The target is a polymerase nucleotidyl transferase domain-containing protein from the Patescibacteria group.

Target sequence: MAAKIHLDQALLSQVRHYQENLTNAGIKARLIIFGSQAKKKAKPWSDIDVCVVSDIFGKNRHTERVRLMRLTDEISLDIEPHPYHPKDLADKWDPLAQEIRKYGVAWREAAP

Starting minibinder sequence: MSKSLSPRERARAAKIYEIYEELKAQGYEVAILPDIGDSIVTFFLVRDGEPSFKDVDIDEELQ

Computed backbone of the complex, before any changes:
């Protein structure tokens, strides 16, 4: 079942800026927005949960998350990044991976 | 607040479901990751333990 995709422009601008920071750091990744923002249940104080999928992840999630958090500098601190290898995203025993697969929204840079 | 789907939205949903069923028939486990602001839908696929992503332009598929 396809999820409805109505995210405000400020959120999209922050995600776009974050993708630019990842690219400038040499991280080739797909971004998947999930959590309360993807379900339209976000409260005003909710962070933006972003799954960052790349083959470079999957060794130490804590260290990898710290690396991704450092790349949110100069952006509003609303982004909560979650590093995933594609095989970790397929893990049926990971509740967060389950949520991402069920309710995640793929982010793409769109042309004007 | 309760929204009915437009004819285009219904056609998109039907095409997405058709592709989903075709992929499942090929043996894939399938997660549908809809797009933000364009016509592309991303499918996250797993077969034989190997994950992959497939991007499909739904508007082209409707032509």
């Amino acid at each position: 079942m396809a999820a409805k995709i109505h995210l405000d422009q400020a959120l999209l601008s922050q995600v776009r800026h974050y993708q630019e920071n990842l690219t400038n750091a040499g991280i080739k990744a797909r971004l998947i927005i999930f959590g309360s923002q993807a379900k339209k249940k976000a409260k005003p104080w909710s962070d933006i949960d972003v799954c960052v999928v790349s083959d470079i992840f999957g060794k130490n999630r804590h260290t990898e998350r710290v690396r991704l958090m450092r790349l949110t500098d100069e952006i509003s601190l609303d982004i909560e990044p979650h590093p995933y290898h594609p095989k970790d995203l397929a893990d049926k025993w990971d509740p967060l991976a389950q949520e991402i697969r069920k309710y995640g929204v793929a982010w793409r840079e769109a042309a004007p | 607040m309760s929204k009915s789907l437009s004819p285009r939205e219904r056609a998109r949903a039907a095409k997405i479901y058709e592709i989903y069923e075709e992929l499942k028939a090929q043996g894939y486990e399938v997660a549908i990751l809809p797009d933000i602001g364009d016509s592309i839908v991303t499918f996250f696929l797993v077969r034989d333990g190997e994950p992959s992503f497939k991007d499909v332009d739904i508007d082209e598929e409707l032509q």

All structures and binding effects described here are computed, and none has been measured.

## Design 1: K3->E

With the starting binder as the parent, K3->E keeps predicted affinity at about baseline. This loop position makes no steady target contact with either charge. Elsewhere, target R108 loses its hydrogen bond to binder T42 and its packing against binder D55, at no evident cost. The edit is not kept.

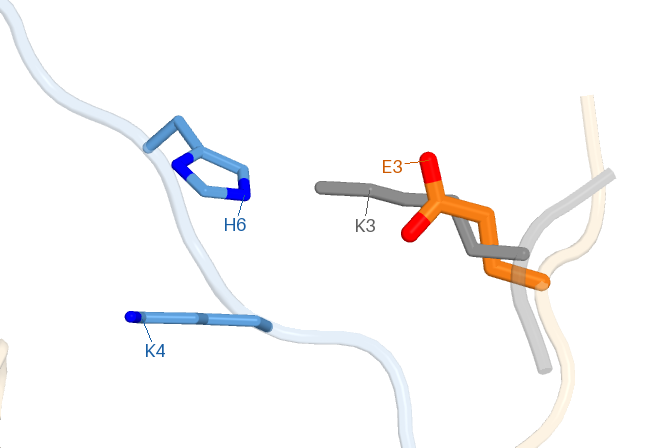
K3->E near target K4 and H6, with the old side chain gray, the new one orange and target residues blue. These views use one predicted model apiece and draw its polar contacts as dashes; the discussion ignores those that don't recur across predictions.

## Design 2: T42->S

With T42->S introduced, predicted affinity holds steady. In the binder's second strand, T42 hydrogen-bonds to target R108, whereas serine bonds to target R30. Binder I36 also loses its packing on target L7. Both side chains carry a hydroxyl, and exchanging one arginine partner for another may be an even trade. The parent is unchanged.

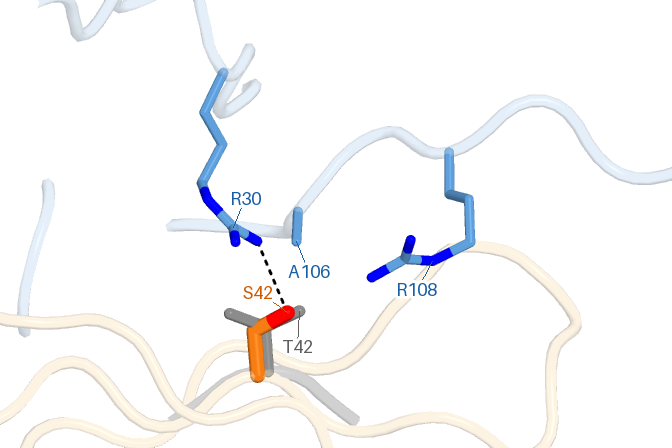
T42->S with target R30, A106 and R108.

## Design 3: A31->L, P51->Y, D55->Y

This design combines A31->L, P51->Y and D55->Y, and modelled binding drops sharply. No reliable bound arrangement emerges. In the parent, binder A31 rests against target R101, binder P51 against target P86 and K87, and binder D55 forms salt bridges with target R30 and R108. Added bulk or lost charge could be responsible, but the edits cannot be separated, and all are discarded.

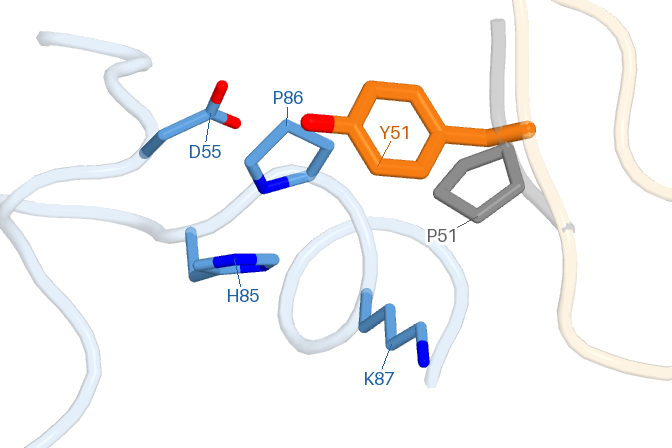
P51->Y, laid onto the parent's pose, with target D55, H85, P86 and K87.

## Design 4: L33->A, P51->E, F53->M

Relative to the parent, L33->A, P51->E and F53->M greatly lower predicted affinity. The binder's placement becomes uncertain. The parent's L33 lies against target I32 and G104, and its F53 against target R30 and V53. Shortening the leucine, replacing the aromatic ring and putting a charge at P51 plausibly erode nonpolar packing across the binder's first and third strands. None is kept.

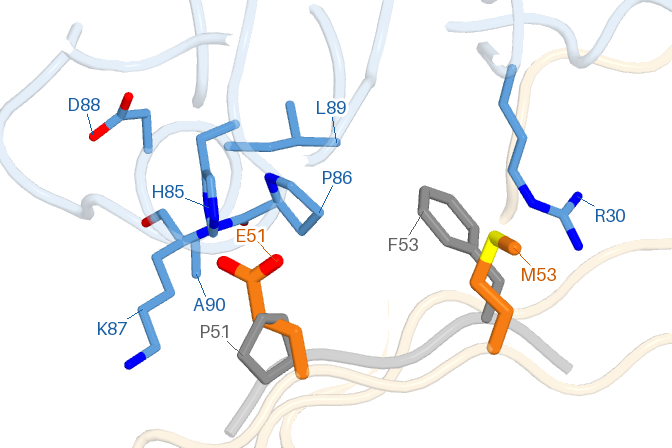
P51->E and F53->M, laid onto the parent's pose, with target R30 and H85 through A90.

## Design 5: I36->F, F44->V, E50->A

With I36->F, F44->V and E50->A introduced, predicted affinity falls steeply. Again there is no dependable pose. In the parent, loop residue I36 nestles among target I5, L7, L12, V105 and W107, F44 covers target L89, A90 and R101, and E50 pairs with target K87. Alanine cannot form that salt bridge, phenylalanine may crowd the first site, and valine may underfill the second. The parent stays.

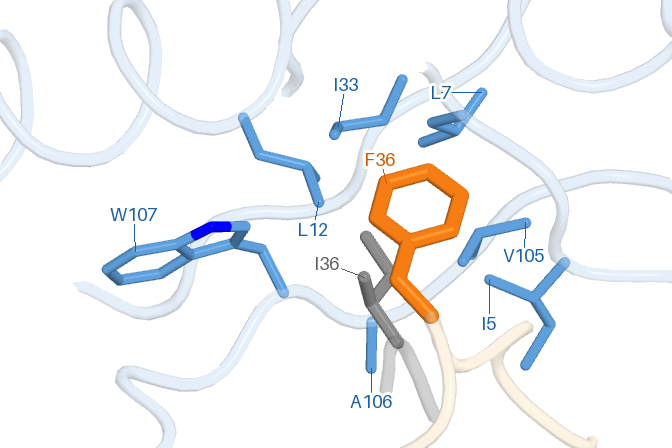
I36->F, laid onto the parent's pose, with target I5, L7, L12, V105, A106 and W107.

## Design 6: L33->Y, D35->T, T42->W

The edits here are L33->Y, D35->T and T42->W, and modelled binding drops. Binder Y33 keeps the leucine's partners, adds target I100, R101 and A106, and hydrogen-bonds to the I100 backbone. Binder T35 packs against target R108, while W42 gives up the threonine's hydrogen bond to lie on target R30 and A106.

Target R108 also switches its salt bridge from binder D55 to D38. The larger rings may disturb the fit around the arginines, although the contacts single out no cause. Broader contact does not bring a better prediction here, and the edits are dropped.

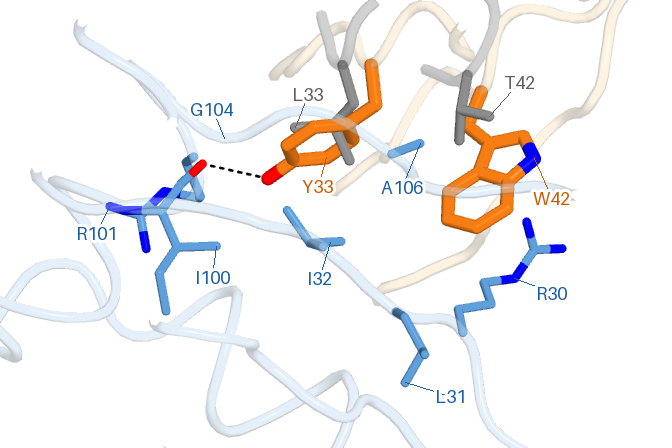
L33->Y and T42->W with target R30, I32, I100, R101, G104 and A106.

## Design 7: L33->Y, V46->Q, F53->H

Against the parent, L33->Y, V46->Q and F53->H lower predicted affinity by a wide margin. No trustworthy pose is found. Since Y33 allows a defined interface in design 6, the accompanying edits come under suspicion. Binder V46 only grazes target A90, whereas F53 packs on target R30 and V53, where the smaller, more polar histidine may serve poorly. Nothing is carried forward.

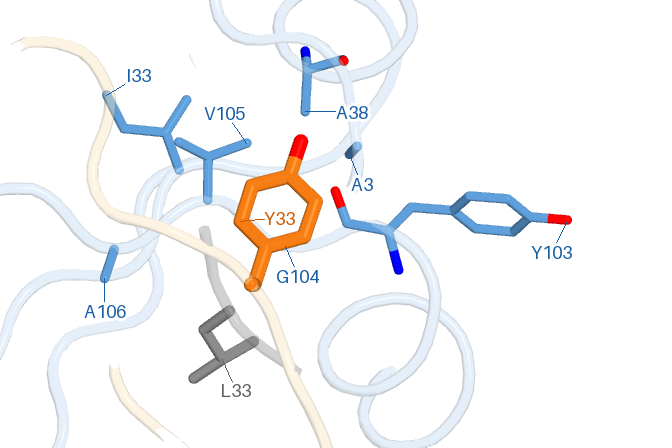
L33->Y, laid onto the parent's pose, with target Y103, G104, V105 and A106.

## Design 8: D55->W

With D55->W introduced, predicted affinity falls sharply. The tryptophan packs on target R30 and R108 but cannot reproduce the aspartate's salt bridges to them. Binder T42 also loses its hydrogen bond to R108 and settles against target A106. As a lone edit, this suggests that the arginines favor a compact negative group here over an aromatic surface, which also fits the result with Y55 in design 3. D55 is retained.

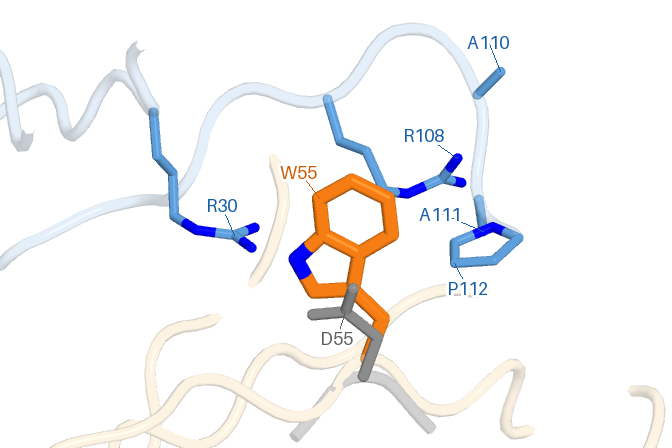
D55->W with target R30, R108, A110, A111 and P112.

## Design 9: I40->W

This design carries I40->W, and modelled binding rises. Both isoleucine and tryptophan pack against target R108 from the binder's second strand, so the partner is unchanged. The broad indole probably covers the arginine better and may add a cation–π interaction. Unlike at position 55, it arrives without sacrificing a salt bridge. This design becomes the parent.

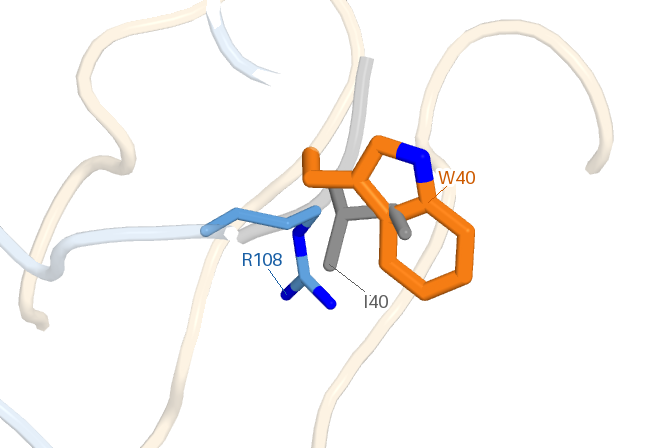
I40->W with target R108.

## Design 10: E29->Q, F44->M, F53->Y

With the new parent as the baseline, E29->Q, F44->M and F53->Y lower predicted affinity considerably. Neutral Q29 loses the salt bridge that binder E29 makes with target K92. Binder M44 keeps target L89 and R101 but loses A90, and Y53 keeps target R30 but loses V53. Binder I36 also parts from target V105. These modest chemical changes each remove contact, and their costs may accumulate. They are not kept.

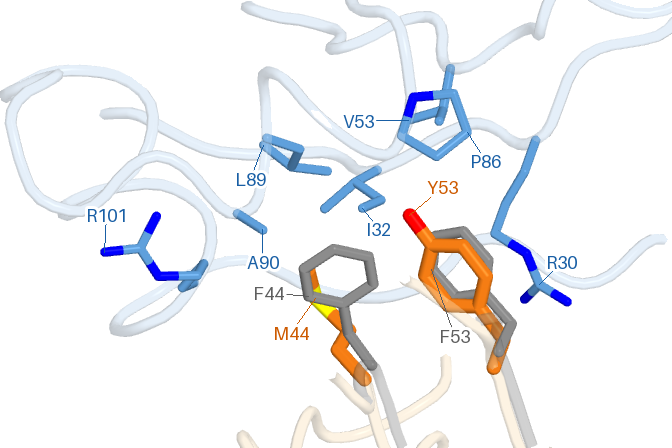
F44->M and F53->Y with target R30, V53, L89, A90 and R101.

## Design 11: P34->E, D35->K, W40->F

With P34->E, D35->K and W40->F introduced, predicted affinity falls. The backbone hydrogen bonds from binder positions 34 and 36 to target A106 disappear, as does the packing of I36 on target L12 and W107. Binder K35 lies against target W107 and R108, replacing a salt bridge to R108 with a like charge, while F40 still packs on that arginine. Losing the rigid proline may loosen the backbone pairing, though no edit is isolated. The parent stands.

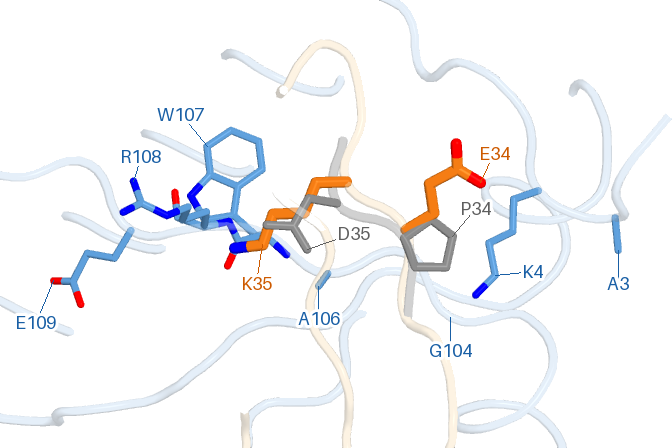
P34->E and D35->K with target K4, G104, A106, W107 and R108.

## Design 12: S2->D, D35->S, I36->T

Here S2->D, D35->S and I36->T are combined, and modelled binding rises. Binder position 2 has no steady target contact before or after, and S35 gives up the aspartate's salt bridge to target R108. Binder T36 loses packing on target L7 and V105 but keeps L12, W107 and the backbone bond to A106, and it adds a hydrogen bond to the R108 backbone.

Binder P34 and F53 also gain packing on target I5 and I32, respectively. Threonine, branched like isoleucine but bearing a hydroxyl, may suit a site where nonpolar side chains border exposed backbone. The credit nevertheless belongs to the set, which forms the new parent.

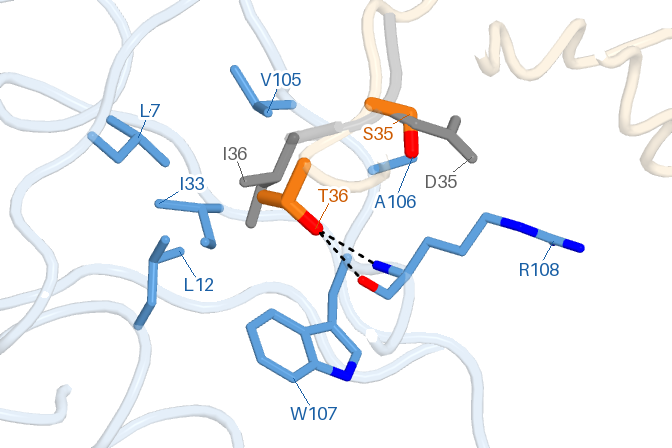
D35->S and I36->T with target L7, L12, V105, A106, W107 and R108.

## Design 13: K3->E, A13->I, L23->F

Relative to this parent, K3->E, A13->I and L23->F leave predicted affinity near baseline. Binder A13, in the helix, touches target A2, a contact that isoleucine does not maintain. Binder positions 3 and 23 make no steady contact in either form. The edits appear peripheral and are not adopted.

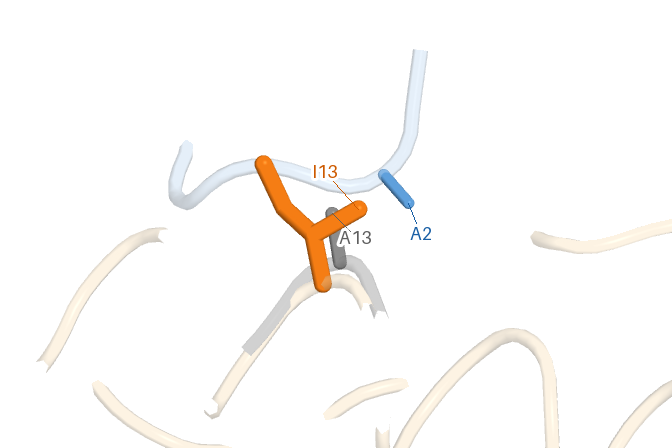
A13->I with target A2.

## Design 14: A13->I

With A13->I introduced alone, predicted affinity holds steady. The isoleucine merely brushes target A2, where the alanine packs against it. This contact with the end of the target chain seems to contribute little, and the parent keeps A13.

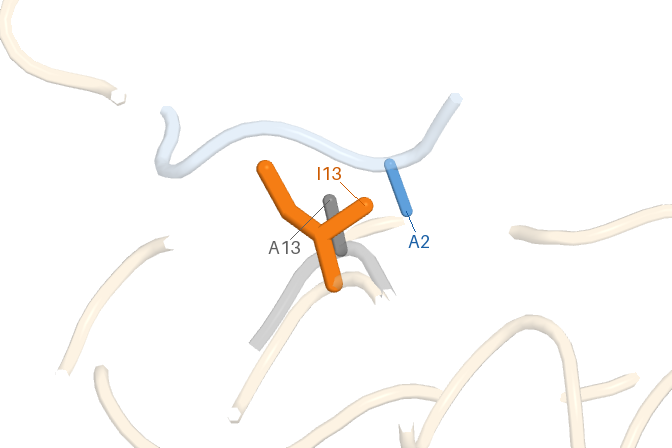
A13->I on its own, with target A2.

## Design 15: M1->Q, K3->E, L23->F

This design carries M1->Q, K3->E and L23->F, and modelled binding is about unchanged. None of these binder positions engages the target steadily before or after editing, which probably explains the tolerance. The parent remains.

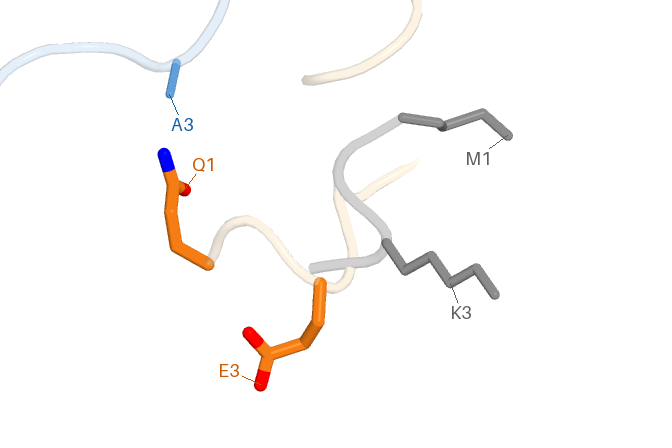
M1->Q and K3->E near target A3, with the parent laid onto the new pose.

## Design 16: A31->L, D38->Y, F53->G

Compared with the parent, A31->L, D38->Y and F53->G greatly lower predicted affinity. The binder cannot be placed with confidence. Glycine removes the ring that covers target R30, I32 and V53, tyrosine cannot keep binder D38's salt bridge to target K4, and leucine may crowd target R101. Any of these could contribute, and none is kept.

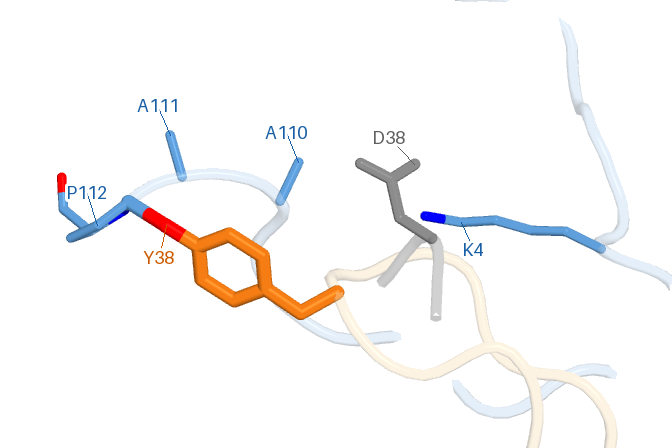
D38->Y, laid onto the parent's pose, with target K4, A110, A111 and P112.

## What the target favors

The best binder is design 12, which carries S2->D, D35->S, I36->T and I40->W. Its predicted binding is far better than that of the starting sequence, and its interface is modelled with confidence.

Final sequence: MDKSLSPRERARAAKIYEIYEELKAQGYEVAILPSTGDSWVTFFLVRDGEPSFKDVDIDEELQ

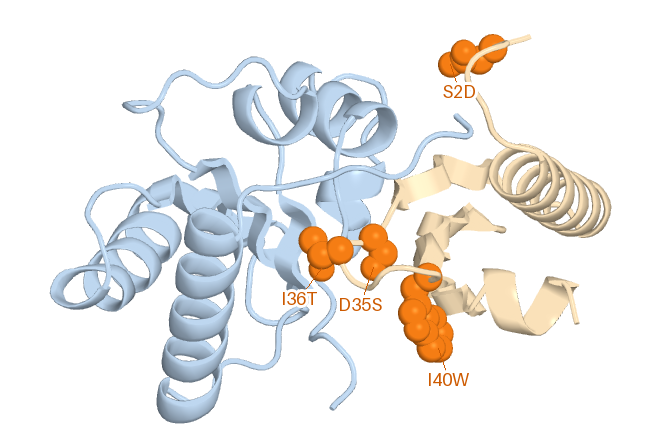
The final complex, with the target pale blue, the binder pale orange and side chains that differ from the start as orange spheres.

The predictions favor a binder that pairs its backbone with target A106 through P34 and position 36, where a threonine can pack on target L12 and W107 while bonding to the R108 backbone. The clearest side-chain preferences, each isolated by a single edit, are tryptophan at binder position 40 against target R108 and aspartate over tryptophan at 55, facing target R30 and R108.

Evidence from combined edits favors keeping the nonpolar contacts: binder A31 on target R101, L33 on target I32, R101 and G104, F44 on target L89, A90 and R101, P51 on target P86 and K87, and F53 on target R30, I32 and V53. Every design that replaces F53 fares far worse, although always alongside other edits. Acidic binder residues E29, D38 and E50 complement target K92, K4 and K87. Position 42 accepts threonine or serine, and the edits at 1, 3, 13 and 23 make little difference.

The changes to avoid, on these predictions, are trading the acid at binder position 55 for bulk, shrinking or adding polarity to the phenylalanines, and disrupting the backbone pairing with target A106.